An isoleucine flanked by a valine and an asparagine lies on a strand of the target, a PepSY domain-containing protein from Cohaesibacter, placing a branched hydrocarbon beside polar groups. The binder is an antibody Fv, with heavy and light chains each numbered sequentially; residues without a chain label belong to the target. All structures and binding effects described here are computed predictions, not measurements. Each mutant is compared with the best design so far, called the reference.

Target sequence: MKLRTNIYALCALVFLMDFFAYQTNSALAADCLSSQETRQAIEAGKAKHLSAIKAAAGKVVRGDVINVKLCQGEAGLVYQLVTLSRQGAVSRLSLDARSGKLLSKGGR

Starting Fv: VH: QVQLVQSGAEVKKPGASVKVSCKASGYNLTIDTMHWVRQAPGQGLEWMGYILSMFDTRKYNEKFKGKATMTSDTSASTAYMELSSLRSDDTAVYYCARNRWTSGLQLMYWGQGTTVTVSS VL: DIVMTQSPSTLSASVGDRVTITCKASQSISNLLAWYQQKPGKAPKLLISDASTLQSGVPSRFSGSGSGTEFTLTISSLQPDDFATYFCQQYRLLPLTFGQGTKLEIK

This is the structural model for those sequences.
Amino acid sequence: MKLRTNIYALCALVFLMDFFAYQTNSALAADCLSSQETRQAIEAGKAKHLSAIKAAAGKVVRGDVINVKLCQGEAGLVYQLVTLSRQGAVSRLSLDARSGKLLSKGGR
Amino acid sequence: QVQLVQSGAEVKKPGASVKVSCKASGYNLTIDTMHWVRQAPGQGLEWMGYILSMFDTRKYNEKFKGKATMTSDTSASTAYMELSSLRSDDTAVYYCARNRWTSGLQLMYWGQGTTVTVSS
Amino acid sequence: DIVMTQSPSTLSASVGDRVTITCKASQSISNLLAWYQQKPGKAPKLLISDASTLQSGVPSRFSGSGSGTEFTLTISSLQPDDFATYFCQQYRLLPLTFGQGTKLEIK
Repeated sequence: MKLRTNIYALCALVFLMDFFAYQTNSALAADCLSSQETRQAIEAGKAKHLSAIKAAAGKVVRGDVINVKLCQGEAGLVYQLVTLSRQGAVSRLSLDARSGKLLSKGGR
Repeated sequence: QVQLVQSGAEVKKPGASVKVSCKASGYNLTIDTMHWVRQAPGQGLEWMGYILSMFDTRKYNEKFKGKATMTSDTSASTAYMELSSLRSDDTAVYYCARNRWTSGLQLMYWGQGTTVTVSS
Repeated sequence: DIVMTQSPSTLSASVGDRVTITCKASQSISNLLAWYQQKPGKAPKLLISDASTLQSGVPSRFSGSGSGTEFTLTISSLQPDDFATYFCQQYRLLPLTFGQGTKLEIK
């Protein structure tokens, strides 16, 4: 009985880890604005200026920003960024587009 | 559908400059890095740097600092690379290439290449 | 800089052959490796990302494996369209670096 219980617990942990990783990837596929729509959102005050968002990202992760997009989130527009550190760490950041506050930080 | 279309071939004399263009269509130029890669005749591929237009940031391979200048015109969806003080060993095909969003810096989309020939 | 070394430099093979190309990194790059195919006069085409992930539209006869410092590209049954030059590329650290290439020629 002891061995069967341990096997079930191990399988459950593996499924939870796979489900969690899948859910994170799905969040990155949200509807995203074009370049023109992004400029319009910034001009309308719906999103912070790009220099402010770059500064906010730098407070969270040291590295080069290698991708950026402005996307529709649950509570409004969200900047989604990809950063690459000098140590090779890829980080995915979601920042609230109005406030610049960190909403989520994902990684490898 | 993403397309990167580069300017045509150039023949230059040593000491001149050349500016290669790369026009993006079906793709948001400003939100991803645009990379430049060179290939000398019969040689492999060599990464020169990237520009991220949304943040007006540039990263150069140290090897090409002072040789290459990367810029962009977002209203024309066009990236540029200028090579200064050309020498015969700058003869190469120059590619623009764009990374894919999800996984780092693998280069998904490539322009057709621009041949720059530097000869006396 | 991370040096990428491919072998062999040239490979002669016939249609239907199974071929393997190797790529060695001078330090660990985890799985952060891409494979490209380049035909004469054309731009490189991305085949495989993250060492083993086949890109959309790439035939299933292409596969990649490896992690750390050693990686392989395998073509299970060579087709006429596969005669080209193949490059590996690491993207763990800047500057991005490519292997020197492997030219796959018809025997």

For heavy Ile31Ser, predicted binding to the target is higher. The starting design has no reliable pose, whereas the mutant places this CDR-H1 serine in a backbone-to-backbone hydrogen bond with Val68. Since that bond needs no side chain, the smaller residue may simply let the loop approach the target strand. The mutant becomes the reference.

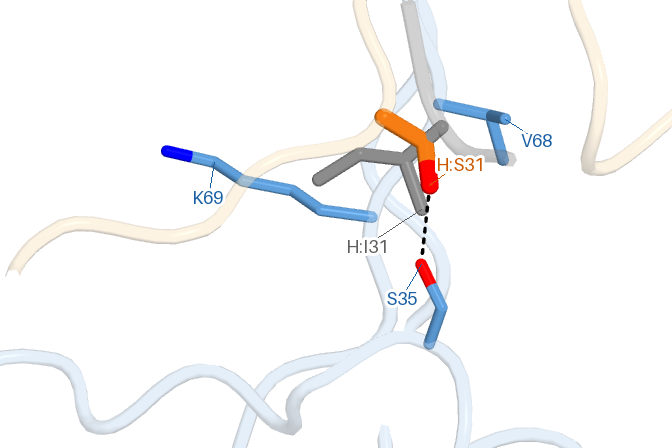
Heavy Ile31Ser is shown with the old side chain in gray, the new one in orange, and target residues Ser35, Val68 and Lys69 in blue. Throughout, dashed lines are the polar contacts of just the one model drawn; the description keeps to bonds found in a majority of the models.

If light Asp50Tyr is made, predicted binding goes down sharply. The CDR-L2 aspartate forms a salt bridge with Arg108, and with tyrosine the complex cannot be modelled with confidence. A bulky, neutral ring is presumably a poor replacement for the charge that pairs with arginine, and the aspartate stays.

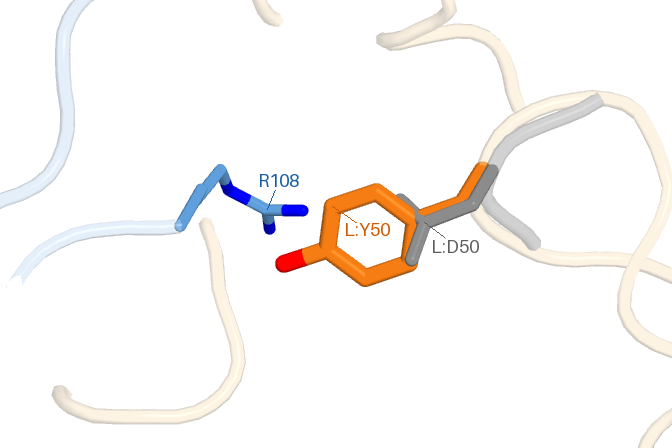
Light Asp50Tyr is overlaid on the earlier pose beside target Arg108.

Computationally, the mutant carrying heavy Leu105Trp binds far less favorably than the reference. The CDR-H3 leucine rests against Ile66 and Leu84, while tryptophan yields no dependable arrangement. Both side chains are hydrophobic, so the likely problem is the size and rigidity of the indole. Leucine is retained.

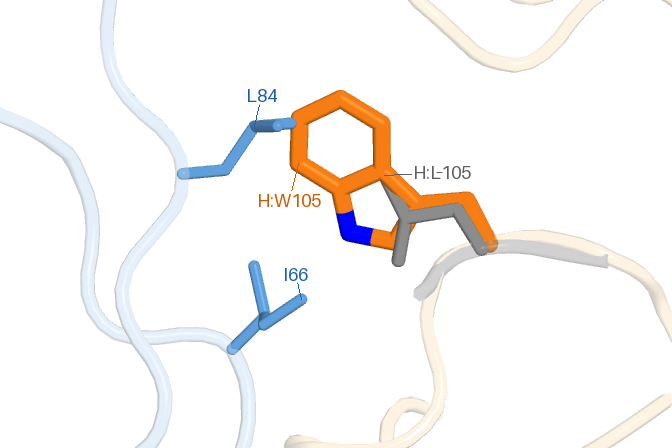
Heavy Leu105Trp appears with target Ile66 and Leu84.

Heavy Thr30Ser is expected to leave the Fv binding about as tightly. The CDR-H1 threonine has no persistent contact in the reference, and serine forms a hydrogen bond to Ser35. The bond brings no clear advantage, perhaps because it only replaces bonds to water, and the substitution is not kept.

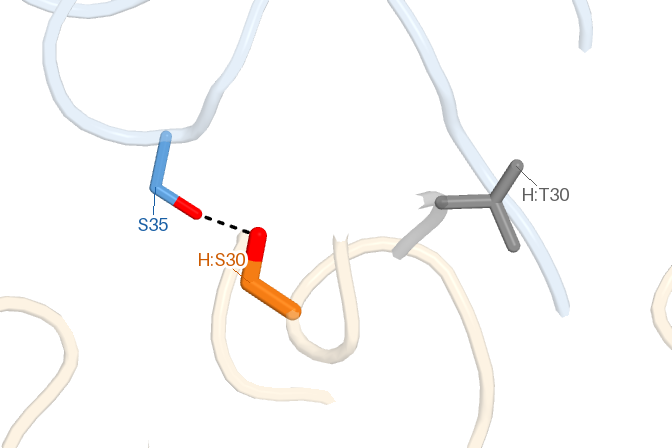
Heavy Thr30Ser is drawn near target Ser35, with the old binder overlaid on the new pose.

For the mutant carrying heavy Asp32Asn, modelled association is favored over the reference. Aspartate in CDR-H1 lies against Asn67, whereas asparagine hydrogen-bonds to it. Contacts of heavy Trp101 with Leu81 and light Leu32 with Arg108 disappear. The benefit may come from removing a charge that is costly to desolvate, as much as from the new bond. This mutant is the new reference.

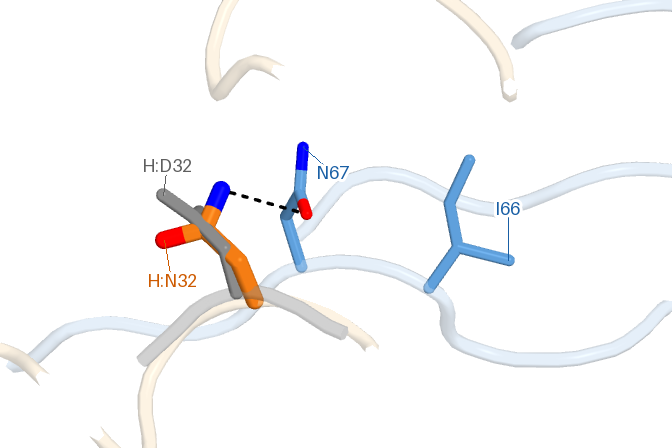
Heavy Asp32Asn is shown beside target Ile66 and Asn67.

For heavy Thr57Gln, predicted binding is steady. The CDR-H2 threonine only grazes Lys54, on a target helix, and the longer glutamine reaches it with a hydrogen bond. Heavy Phe55 gains contact with Ile53, but heavy Lys59 loses its packing against Asp64. These changes may offset one another, and threonine remains.

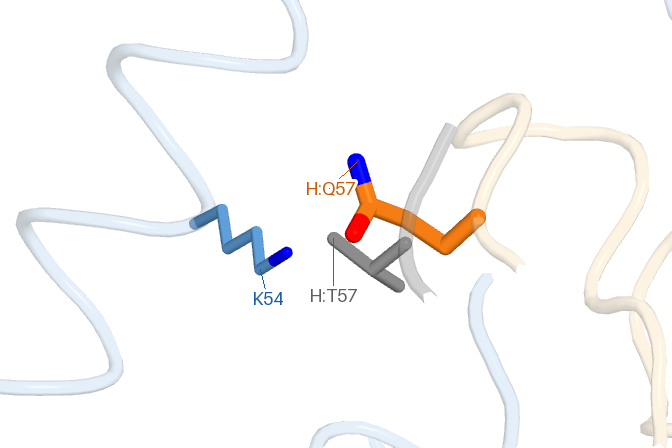
Heavy Thr57Gln appears alongside target Lys54.

If heavy Phe55Tyr is introduced, computed binding falls steeply. The CDR-H2 phenylalanine nestles among Leu50, Lys54, Val65, Val68 and Leu81, a largely hydrophobic cluster drawn from helix and strands. Tyrosine adds only a hydroxyl, yet no convincing pose survives, which suggests that the cluster offers that group neither room nor a partner. Phenylalanine is kept.

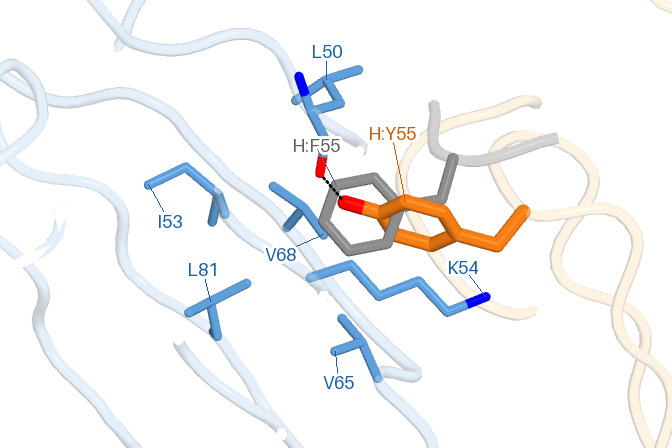
Heavy Phe55Tyr is shown among target Leu50, Ile53, Lys54, Val65, Val68 and Leu81.

Computationally, the mutant carrying heavy Thr102Gly binds far more favorably than the reference. The CDR-H3 backbone at this position keeps its hydrogen bond to Arg92 and adds one to Asn67, while heavy Phe55 gains contact with Ile53. Three hydrogen bonds are lost: heavy Thr30 to Ser35, heavy Ser31 to the Val68 backbone, and heavy Asn32 to Asn67. Glycine, flexible and without a side chain, plausibly lets the loop settle closely enough to outweigh these losses. The substitution is carried forward.

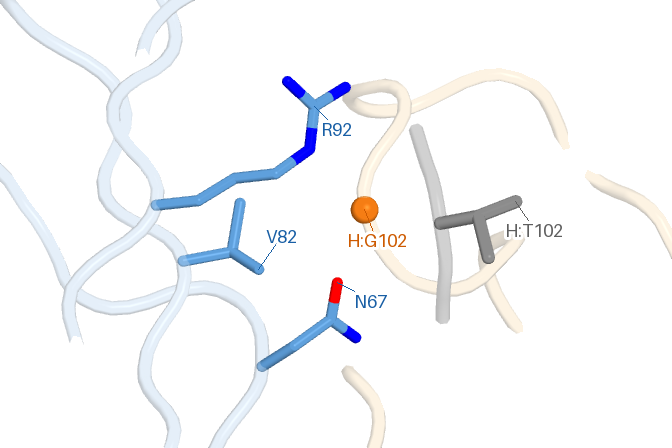
Heavy Thr102Gly is drawn with target Asn67, Val82 and Arg92.

Heavy Trp101Leu is predicted to leave the Fv binding much less tightly. The CDR-H3 tryptophan spreads across Asn67, Val68, Lys69, Gln80 and Val82, and the leucine mutant cannot be placed reliably. Leucine preserves hydrophobic character but probably lacks the broad, flat face needed to cover these strands, so tryptophan stays.

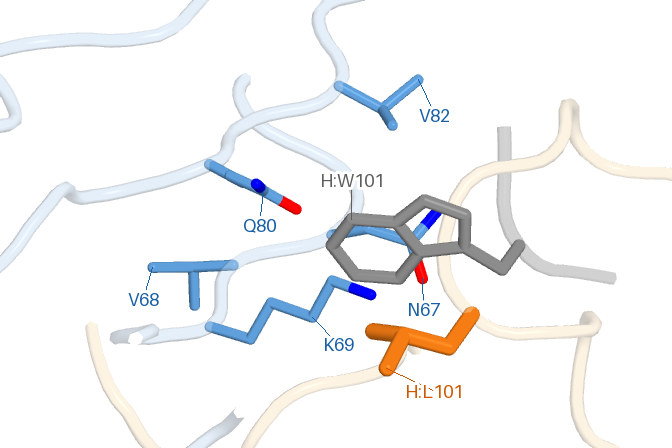
Heavy Trp101Leu appears with target Asn67, Val68, Lys69, Gln80 and Val82.

For the mutant carrying heavy Thr33Tyr, modelled association is strongly disfavored relative to the reference. The CDR-H1 threonine both packs against Ile66 and pairs with it backbone to backbone; tyrosine gives no trustworthy complex. Where two main chains run this close, an aromatic ring may be too large to fit. Threonine is retained.

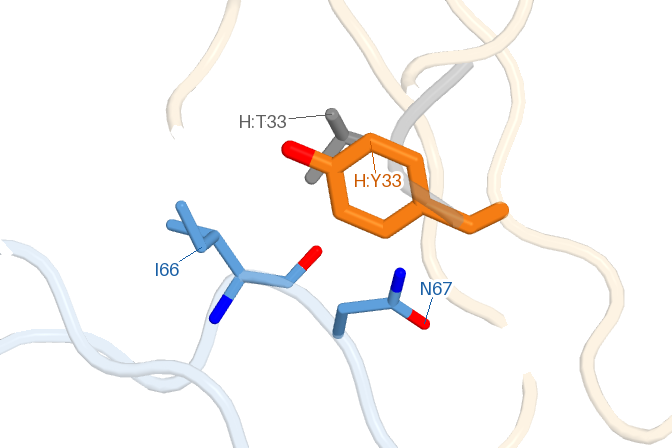
Heavy Thr33Tyr is shown next to target Ile66 and Asn67.

For light Leu93Tyr, computed binding is essentially unchanged. Leucine and tyrosine at this CDR-L3 position both lean on Gln87, in a target loop. The contact appears to accept either an aliphatic or an aromatic surface, and the reference keeps its leucine.

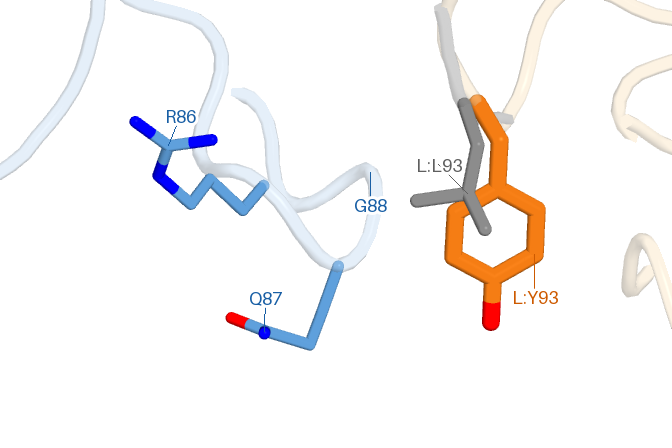
Light Leu93Tyr is drawn beside target Arg86, Gln87 and Gly88.

If heavy Gly104Trp is made, predicted binding drops by a wide margin. The CDR-H3 glycine merely brushes Ile66 and Val90, while tryptophan presses against Val90 and Arg108. Heavy Asn32 regains its hydrogen bond to Asn67, but the heavy Gly102 backbone loses its own, and heavy Phe55 parts from Ile53. The added bulk seems to gain surface at the expense of the surrounding fit, and it is not adopted.

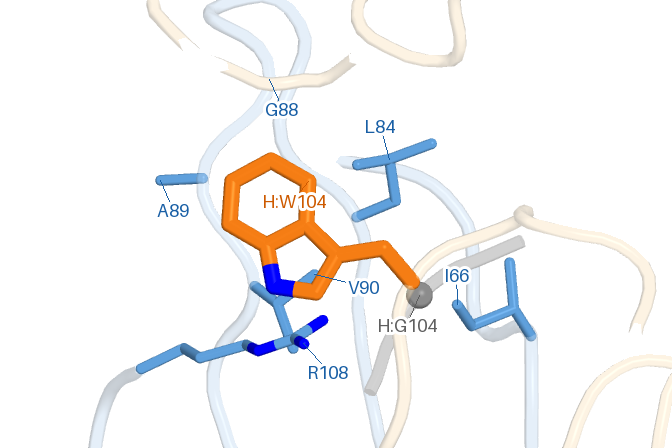
Heavy Gly104Trp appears with target Ile66, Leu84, Val90 and Arg108.

Computationally, the mutant carrying heavy Gly102Phe binds much less favorably than the reference. The ring lies against Val82 and Arg92, replacing the backbone hydrogen bonds to Asn67 and Arg92. Bonds from heavy Thr30 to Ser35 and heavy Ser31 to the Val68 backbone return without compensating. As glycine outranks both threonine and phenylalanine, a side chain here probably hinders the best placement of the main chain. Glycine stays.

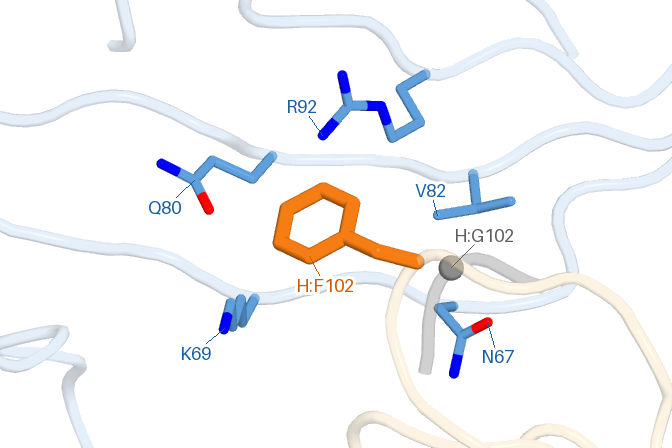
Heavy Gly102Phe is shown with target Asn67, Lys69, Gln80, Val82 and Arg92.

Heavy Asn32Tyr is expected to leave the Fv binding more tightly. In the current reference the asparagine only skims Ile66 and Asn67, and tyrosine does the same, so its own contacts do not explain the gain. The neighboring heavy Ser31, however, acquires a hydrogen bond from its backbone to Asn67 and recovers one to the Val68 backbone. Tyrosine may therefore act indirectly by shaping CDR-H1. The mutant becomes the reference.

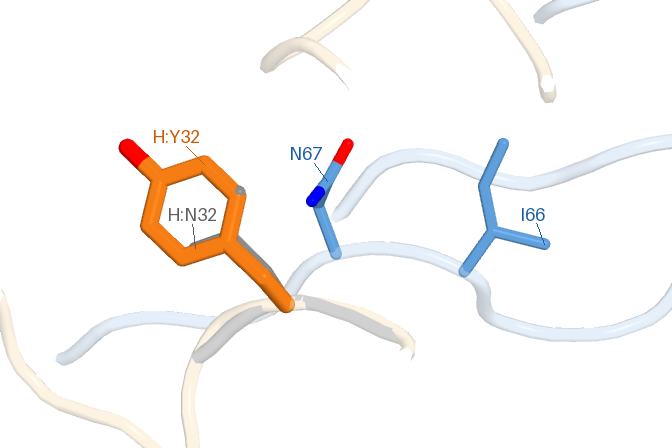
Heavy Asn32Tyr is drawn alongside target Ile66 and Asn67.

For the mutant carrying heavy Thr33Ser, predicted association is heavily disfavored. Serine keeps the backbone pairing and packing with Ile66 and adds a hydrogen bond to its backbone. Heavy Tyr50 also comes to rest on Ile66, while the heavy Ser31 backbone loses its bond to Asn67. These contacts do not readily account for so large a decline. Taken with the tyrosine mutant, the result suggests a need for the compact, branched shape of threonine, which is kept.

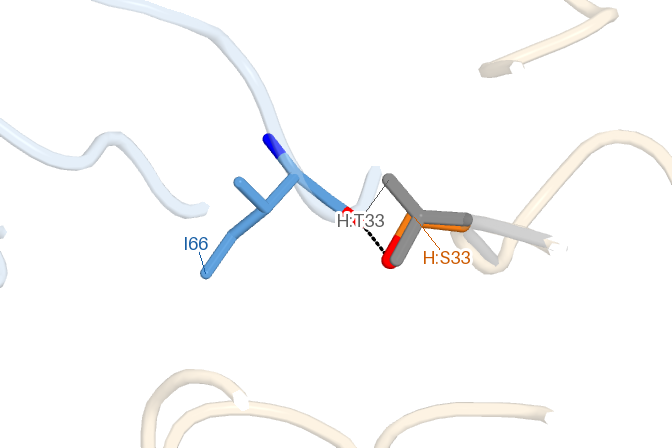
Heavy Thr33Ser appears beside target Ile66.

For heavy Thr30Asp, modelled binding holds steady. Threonine makes only marginal contact with Ser35 and Val68, and aspartate hydrogen-bonds to Ser35. As with serine at this position, that bond seems to be worth little, and the reference is unchanged.

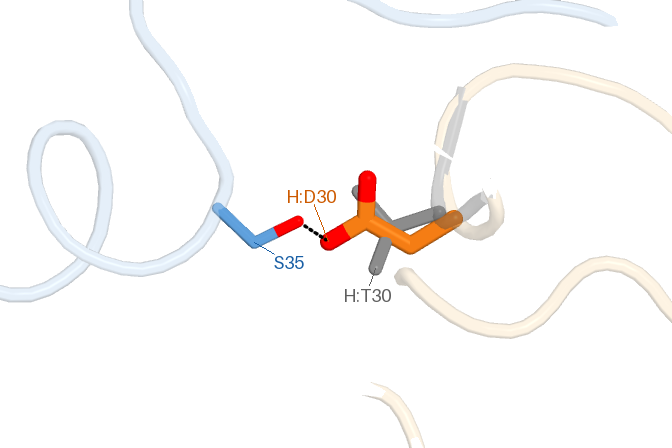
Heavy Thr30Asp is shown near target Ser35.

The best design of the series carries heavy Ile31Ser/Asp32Tyr/Thr102Gly. It has a confidently modelled interface and is predicted to bind far better than the starting Fv.

Final Fv: VH: QVQLVQSGAEVKKPGASVKVSCKASGYNLTSYTMHWVRQAPGQGLEWMGYILSMFDTRKYNEKFKGKATMTSDTSASTAYMELSSLRSDDTAVYYCARNRWGSGLQLMYWGQGTTVTVSS VL: DIVMTQSPSTLSASVGDRVTITCKASQSISNLLAWYQQKPGKAPKLLISDASTLQSGVPSRFSGSGSGTEFTLTISSLQPDDFATYFCQQYRLLPLTFGQGTKLEIK

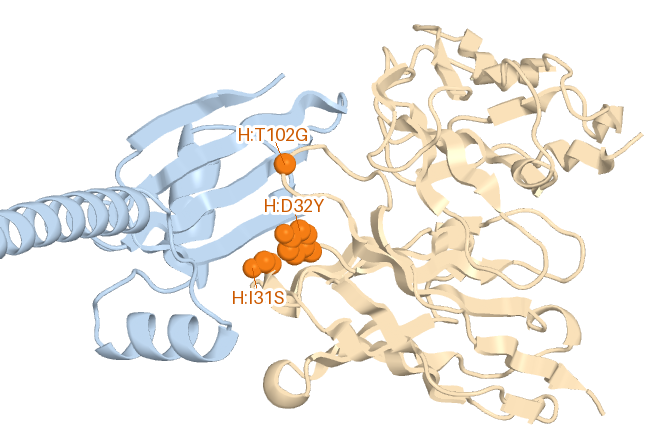
The whole final complex is shown with the target in pale blue, the binder in pale orange and the side chains that differ from the start as orange spheres.

The predictions favor a binder that brings its main chain against the target strand from Ile66 to Val68. Heavy positions 31, 33 and 102 supply the backbone hydrogen bonds, and do best with a small serine, a branched threonine and a glycine, respectively. Heavy position 32 prefers a neutral residue, with tyrosine the best of those tried.

Around this strand, the models favor closely fitted hydrophobic side chains: heavy Phe55 in the cluster around Leu50 and Val65, heavy Trp101 across Lys69 and Val82, and heavy Leu105 on Ile66 and Leu84. Light position 50 is best left acidic, opposite Arg108. Packing by heavy Leu52 and heavy Met54 and a salt bridge from heavy Lys59 to Asp64 also feature, although no substitution tests them.

Heavy positions 30 and 57 and light position 93 tolerate the substitutions tried without gain. The predictions argue against bulky rings at heavy positions 33, 102, 104 and 105, a hydroxyl on heavy Phe55, and trimming heavy Thr33 or heavy Trp101. On this target, an added contact is no assurance of better predicted binding, especially when it disturbs the backbone bonds to Asn67.